The target is a putative glycerophosphoryl diester phosphodiesterase from Gammaproteobacteria, possibly one domain of a larger protein. The site is a stretch made mostly of loop, with several hydrophobic side chains on offer to an 81-residue helical minibinder.

Target sequence: MIIIAHRGARATHPENTLAAFQAALDSGAPAIELDIHEQDGELWVIHDKWLNRTTNGIGLLKWFDKSSLQKLDAGNGEVIPTLKQVMDLIQGQCALNIEVKGIDNLEQLYSHLDLALSDYGFQEEQLIVSSFNHDWLAQIKRSRPQTLIGALTGSKGTDKAKFAQRLKADSVNIDLDVIDQDFVQDAKLRGLAVYVYTVNQLEDWQWLSEIGVDGVFCDCPSEAIEHYPQPSHFRWK

Starting binder: GDEEDEEEQEENEDAMGPIHRELMKLIPRNENGEVSEEDLARMRQLHAQLAGLANRPKEREVARKLLEKIEELQEKLKEQQ

Co-folded model of the target and the binder:
Amino acid sequence: MIIIAHRGARATHPENTLAAFQAALDSGAPAIELDIHEQDGELWVIHDKWLNRTTNGIGLLKWFDKSSLQKLDAGNGEVIPTLKQVMDLIQGQCALNIEVKGIDNLEQLYSHLDLALSDYGFQEEQLIVSSFNHDWLAQIKRSRPQTLIGALTGSKGTDKAKFAQRLKADSVNIDLDVIDQDFVQDAKLRGLAVYVYTVNQLEDWQWLSEIGVDGVFCDCPSEAIEHYPQPSHFRWK
Amino acid sequence: GDEEDEEEQEENEDAMGPIHRELMKLIPRNENGEVSEEDLARMRQLHAQLAGLANRPKEREVARKLLEKIEELQEKLKEQQ
């Protein structure tokens, strides 16, 4: 079962910061997850559209220009990173799950994926793009069939993982509160990897491993890795 | 949601953006230096406009927090005089 560092090592460092990503690398995490929003020509690494929870900023991210966003404190003196800064830090040392929370122009994402391959030492199978917005995933797959996609859901429909298969997704990423063994079996029959968010308790790691879940999003990767030894070279495919 | 309600919500967010952006230039400038009476008057005008557009709880929270910063600058101005 693969351990995915949720917004980096967010249990010990400010989430979605270079410090949290470096701590995840230092723990030996085989994969890192981060969240992106497009604003003022950049892809910012931040979860919420409101700046108030994780930064000293007051208001919507879209109300700030680039120069104002660069000055914000995202915790302990960390800046809000750009996706380029995170890719430069990681340099293909682990796999990367890029969750798209907000985007105005998918071409911005595509150019960053190209830079990851050409300039930042990633291989195609180390990158997966995920979203709750399945329309974006469908567009990405039409424009870039080679790009791996992860379909996020917070609910379990009667069709289980069929929606992800229709999207030609490579994974289904599902909430811990709704996952069960029948969903895992259905996803496996469809050729989908199953990743579960957010899992921070040993009992849940044990149960998810037993039912055949492929990976978990975790806030403290160092703790989880002590229980589940990780491969040195993980690829989404 | 209703498509008309979502469009009105986006229009309000779009209208708040320029007002908020100007406040984010004026507030730090006066926090980091001497408070300008002209800047403070402009900040109050901009805040009143922003508060008039704020309909959702998070928008109202932003308006309250910005007012708190403006009131702190008003007190700082009194100390300069």

Every structure here, and every effect on binding, comes from a computer prediction rather than a measurement.

On the target, Lys49, Trp50, Asn52, Ile58, Gly59, Leu60 and Phe64 lie in loops, and Trp63 is helical. From the binder's first helix, Glu13, Met16 and His20 gather around Trp63. From its third helix, Lys58, Glu59 and Val62 lie against Trp50, while Val62, Lys65, Leu66 and Lys69 meet Ile58. Each round makes one or more swaps in the current lead, the best design so far, and is compared with it.

We begin with E13S, and predicted binding is reduced. The binder's Glu13 rests against the target's Leu60, and its backbone hydrogen-bonds to Trp63. With serine, the binder can no longer be placed with confidence. Serine keeps the backbone groups, so the likelier problem is a side chain too short to reach across the interface. Glu13 stays.

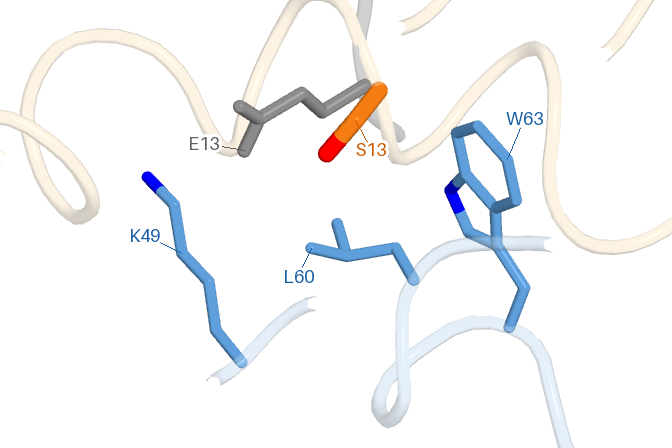
E13S beside the target's Lys49, Leu60 and Trp63, with the old side chain in gray, the new one in orange and target residues in blue. Here and below, any dashes link polar atoms that lie close in one sampled model; some don't hold up in repeat predictions, and the text doesn't count them.

Round two combines R21Y, K65R and L66E, for a large predicted loss. The binder's Arg21 only grazes the target's Lys62 and Trp63, whereas Lys65 and Leu66 both lean on Ile58. The variant has no reliable pose. Putting a charged glutamate where leucine meets a hydrophobic side chain is a plausible cause, but the three swaps cannot be separated, and all are dropped.

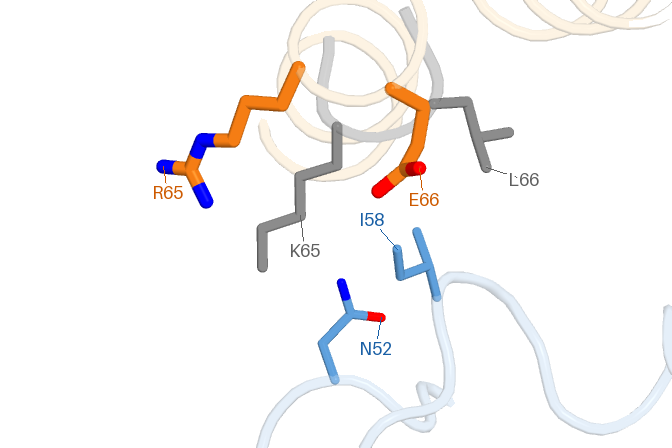
L66E and K65R near the target's Asn52 and Ile58, with the variant laid onto the earlier design's pose.

With E13M, predicted binding is essentially unchanged. Methionine lies against the target's Trp63, though the Leu60 contact and the backbone hydrogen bond are gone. This suggests that position 13 can do without a negative charge if its side chain is long enough to pack. The current lead keeps its glutamate.

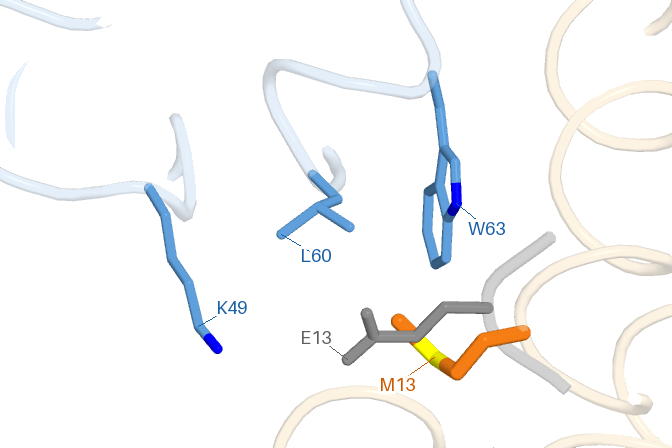
E13M with the target's Lys49, Leu60 and Trp63.

Next comes E13D, which ranks worse. Aspartate has the charge of glutamate on a chain one carbon shorter, and the pose that brought Glu13 against the target's Leu60 and Trp63 becomes uncertain. Taken with serine and methionine, this points to reach mattering more than charge. Again we keep Glu13.

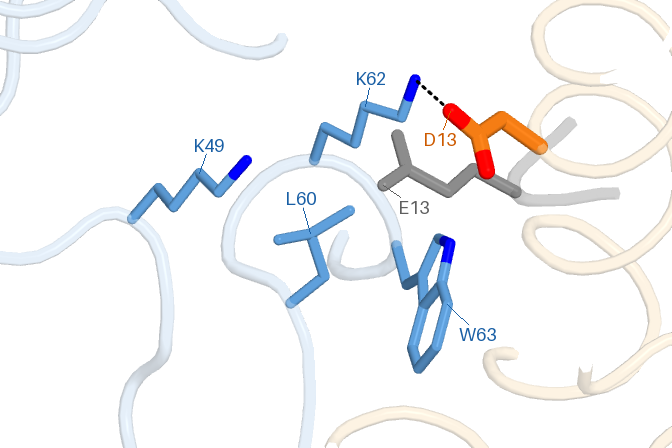
E13D with the target's Lys49, Leu60, Lys62 and Trp63.

In round five, M16L, E59M and L66Y together are expected to hurt badly. The original residues touch the target's Trp63, Trp50 and Ile58 respectively, so this disturbs much of the interface at once, and no trustworthy pose emerges. All three replacements can pack against nonpolar surfaces, so that ability alone seems insufficient. We cannot tell which is responsible, and none is kept.

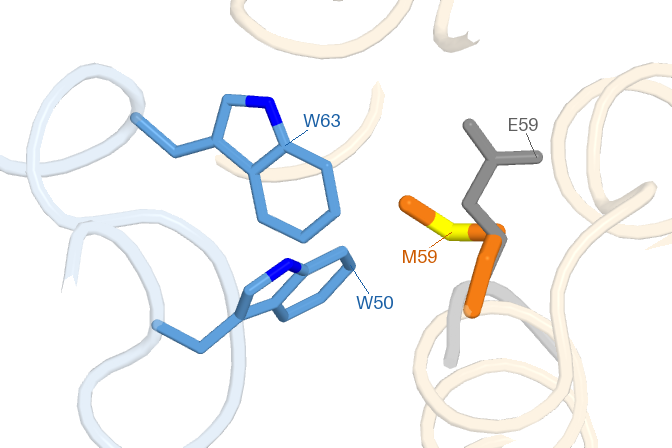
E59M with the target's Trp50 and Trp63.

Round six is P28N, and it brings a large predicted gain. Neither proline nor asparagine makes a lasting contact with the target, so the contacts do not explain it. The position is in the binder's first helix, and proline restricts the backbone and lacks an amide hydrogen. Replacing it may let the binder settle into a more suitable shape. This variant becomes the current lead.

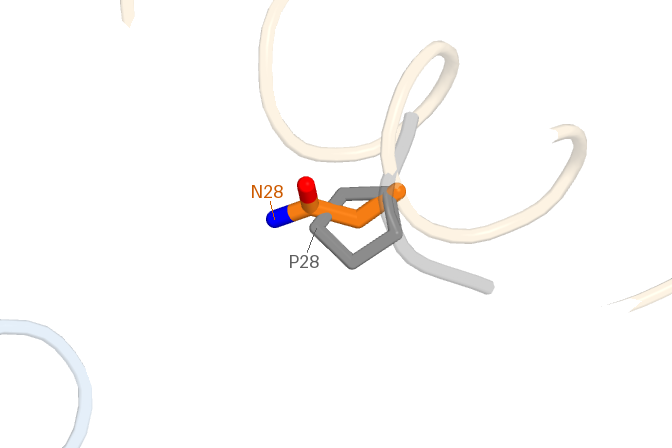
P28N, with no target residue close enough to be drawn.

G17N follows, and predicted binding is improved. The binder's Gly17, having no side chain, only brushes the target's Trp63. Asparagine packs against that ring, alongside Met16 and His20. It probably fills space that glycine left empty, and it may also make the helix less flexible. Asn17 joins Asn28 in the current lead.

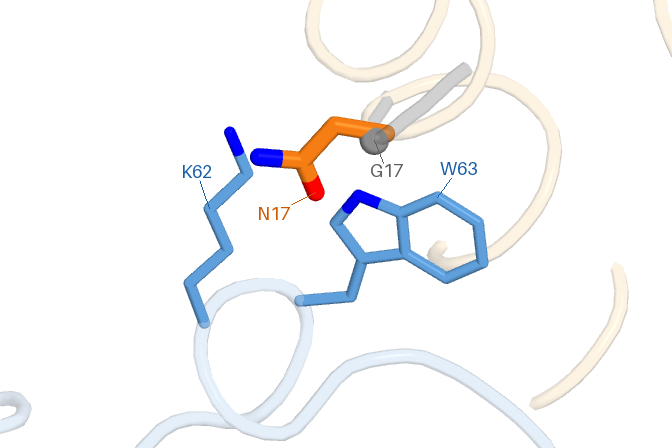
G17N beside the target's Lys62 and Trp63.

Round eight tries K69A, a predicted loss. The binder's Lys69 lies against the target's Ile58, and alanine has no lasting contact with the target. We tend to think of lysine as a charge, but that charge sits on a long hydrocarbon stem, which is probably what serves Ile58 here. Lys69 is retained.

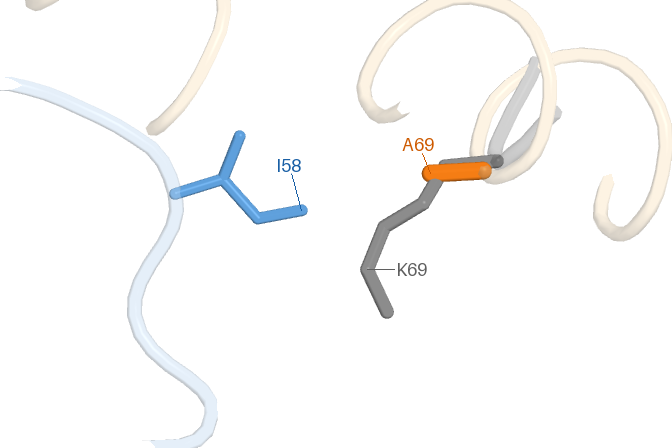
K69A beside the target's Ile58.

One helical turn away, K65M ranks about the same as the current lead. Methionine keeps the lysine's contact with the target's Ile58 and also reaches Asn52. Elsewhere, the binder's Arg56 is no longer close to the target's Lys49, which separates two positive charges. Both changes look favorable on paper, yet they bring no clear predicted benefit, and the swap is not adopted.

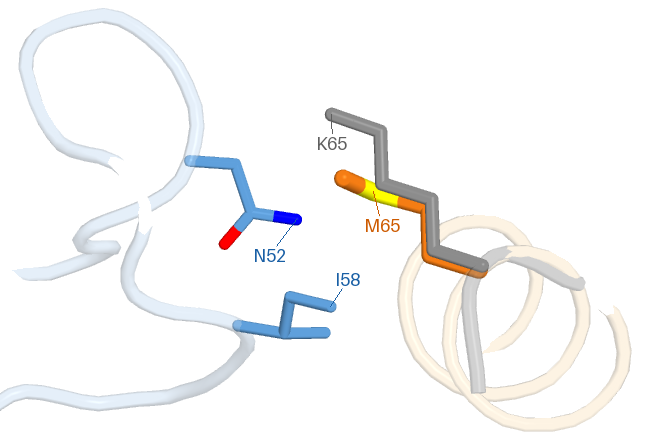
K65M with the target's Asn52 and Ile58.

Round ten brings H20T, K65F and L66F, and predicted binding is sharply reduced. The binder's His20 hydrogen-bonds to the backbone of the target's Ile58 while packing against Trp63 and Phe64. Threonine may be too short for that double job, and two phenylalanines might crowd Ile58. With the binder's placement now unreliable and three swaps made together, these remain guesses. The current lead stands.

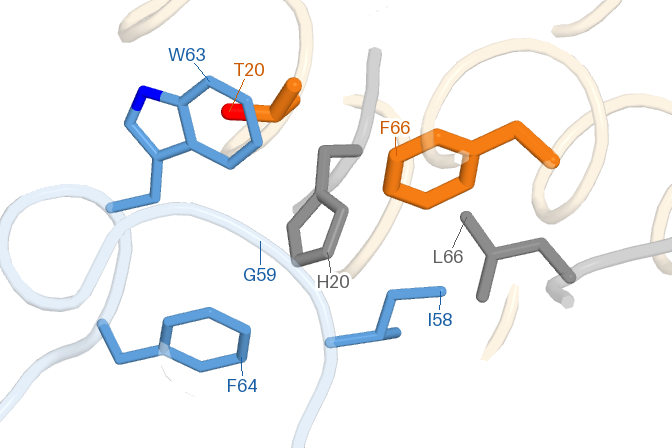
H20T and L66F with the target's Ile58, Gly59, Trp63 and Phe64.

The combination of D14Y, N17L and E61T ranks worse. Binder position 14 makes no lasting target contact with either residue, leucine at 17 packs against Trp63 as asparagine does, and position 61 still only skims Asn52. The contacts therefore offer no explanation, and we cannot pin the loss on any one swap. All three are set aside.

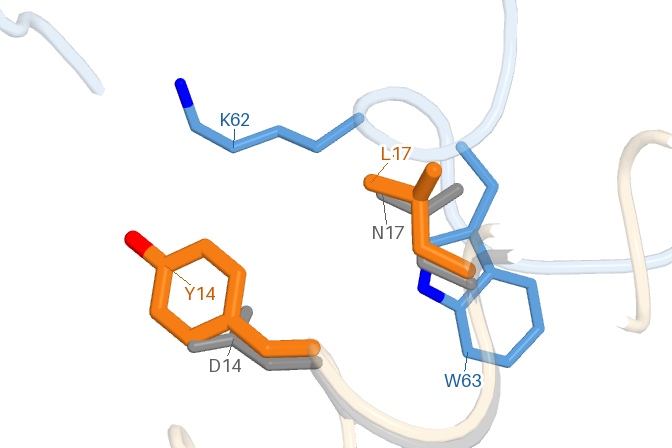
N17L and D14Y near the target's Lys62 and Trp63.

In round twelve, L53I, K58D and K65L are together expected to help. Position 53, in the binder's second helix, has no persistent target contact before or after. The binder's Asp58 lies against the target's Trp50, as Lys58 did, and adds a hydrogen bond to it; a carboxylate is a natural partner for the NH of a tryptophan ring. Leu65 meets Asn52 as well as Ile58, and the binder's Arg56 is no longer near the target's Lys49.

We saw those last two changes with K65M, without a gain, which makes the new hydrogen bond an attractive explanation. No variant isolates it, however. All three swaps pass into the current lead.

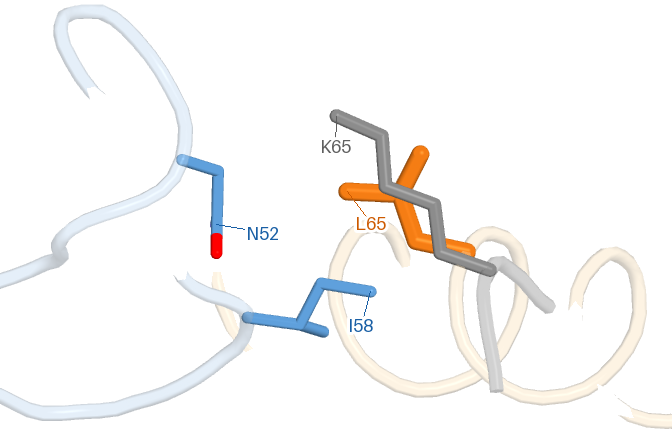
K65L with the target's Asn52 and Ile58.

Round thirteen is E59A, and the predicted loss is large. The binder's Glu59 lies against the target's Trp50, which alanine scarcely reaches. Glutamate's carbon chain probably helps cover the broad tryptophan ring. Methionine has similar length, but it was tried here only alongside other swaps, so we cannot say whether the charge matters too. Glu59 stays.

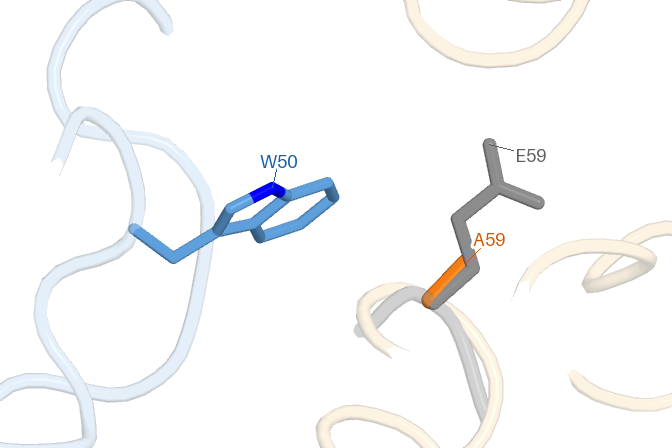
E59A beside the target's Trp50.

With M16I, the design ranks far worse. The binder's Met16 packs against the target's Trp63, and with isoleucine the complex has no dependable pose. Both residues are hydrophobic and similar in size, but methionine is unbranched and flexible, while isoleucine branches right beside the backbone. The fit to Trp63 appears to depend on shape, and the swap is discarded.

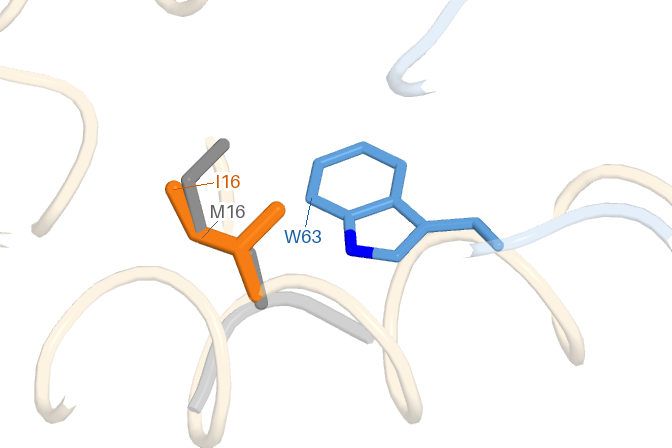
M16I beside the target's Trp63, with the variant laid onto the earlier design's pose.

E7A leaves predicted binding about where it was. This position, early in the binder's first helix, has no lasting contact with the target as glutamate or as alanine, which fits the neutral result. The current lead is unchanged.

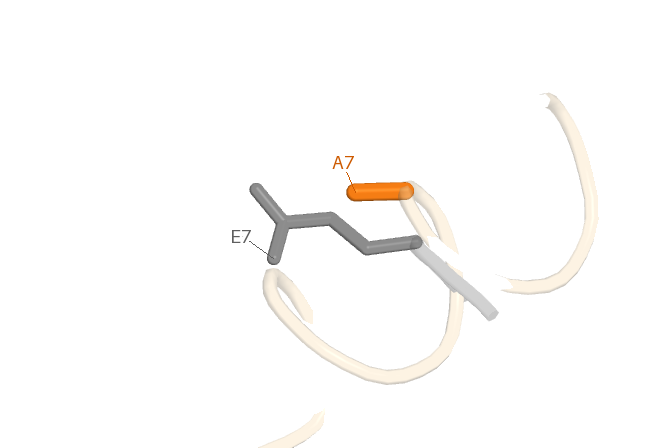
E7A, with no target residue near enough to be shown.

Round sixteen tries M16Y, which is expected to hurt a great deal. An aromatic ring could in principle stack on the target's Trp63, but once methionine's contact is given up, the binder's position becomes uncertain. Tyrosine is bulky and rigid, isoleucine is branched, and so is the leucine from the combined swaps of round five. All three results are consistent with a need for a slender, flexible chain, and Met16 remains.

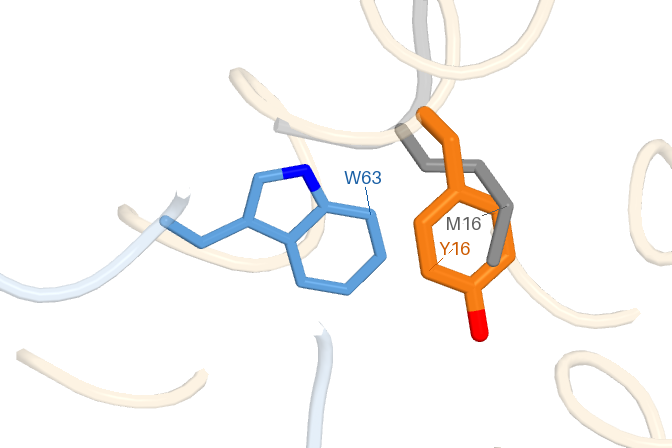
M16Y beside the target's Trp63, with the variant laid onto the earlier design's pose.

Then E79R makes no appreciable difference to predicted binding. It reverses a charge near the end of the binder's third helix, where neither side chain stays in touch with the target. The position is probably too remote for its charge to matter, and the swap is left out.

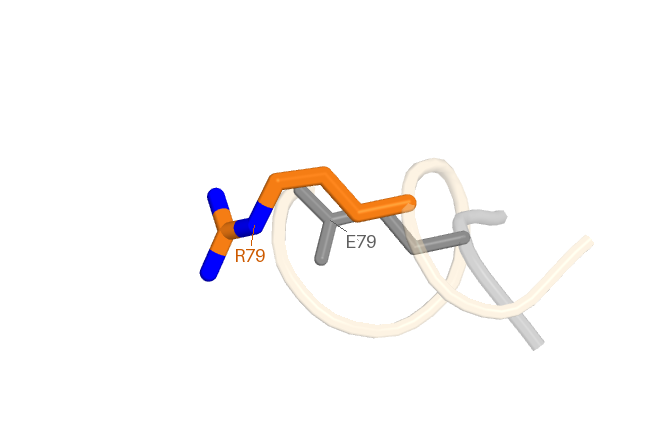
E79R, with no target residue within drawing range.

The best design overall is the one from round twelve, carrying G17N, P28N, L53I, K58D and K65L. It ranks far better than the starting binder, and its interface is predicted with confidence. In this model, the binder's Glu13 also forms a salt bridge with the target's Lys49.

Final binder: GDEEDEEEQEENEDAMNPIHRELMKLINRNENGEVSEEDLARMRQLHAQLAGIANRPDEREVARLLLEKIEELQEKLKEQQ

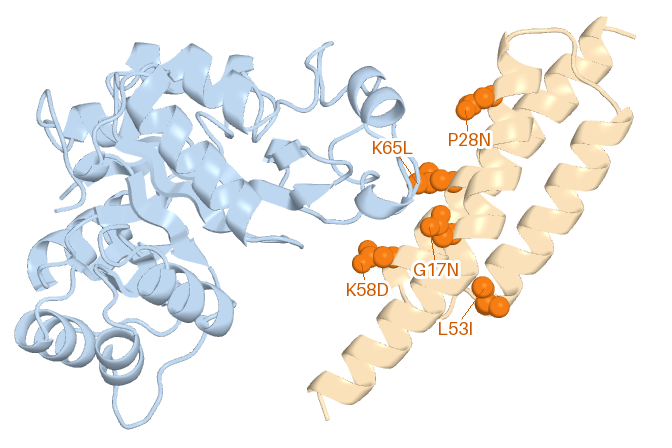
The whole final complex, with the target in pale blue, the binder in pale orange and the side chains that differ from the start as orange spheres.

So what does this target want? The predictions favor a binder that covers Trp63, Trp50 and Ile58 with well-fitted side chains. Around Trp63, they favor a long residue at binder position 13, either glutamate or methionine, a flexible methionine at 16, and asparagine over glycine at 17. The best design also keeps His20, which pairs ring packing with a hydrogen bond to the target's backbone.

At Trp50, the predictions favor the reach of Glu59, and possibly a hydrogen-bond acceptor such as aspartate at binder position 58. Around the target's Ile58, the favored design offers hydrocarbon from Val62, Leu65, Leu66 and the stem of Lys69, although position 65 also accepts lysine or methionine.

The predictions argue against shortening the side chains at 13, 59 or 69, and against isoleucine or tyrosine at 16. Replacing His20 or Leu66 also looks risky, though both were changed only in combinations. Away from the interface, the charges at 7 and 79 seem to matter little, but asparagine is strongly favored over proline at 28, so the binder's own shape deserves attention along with its contacts.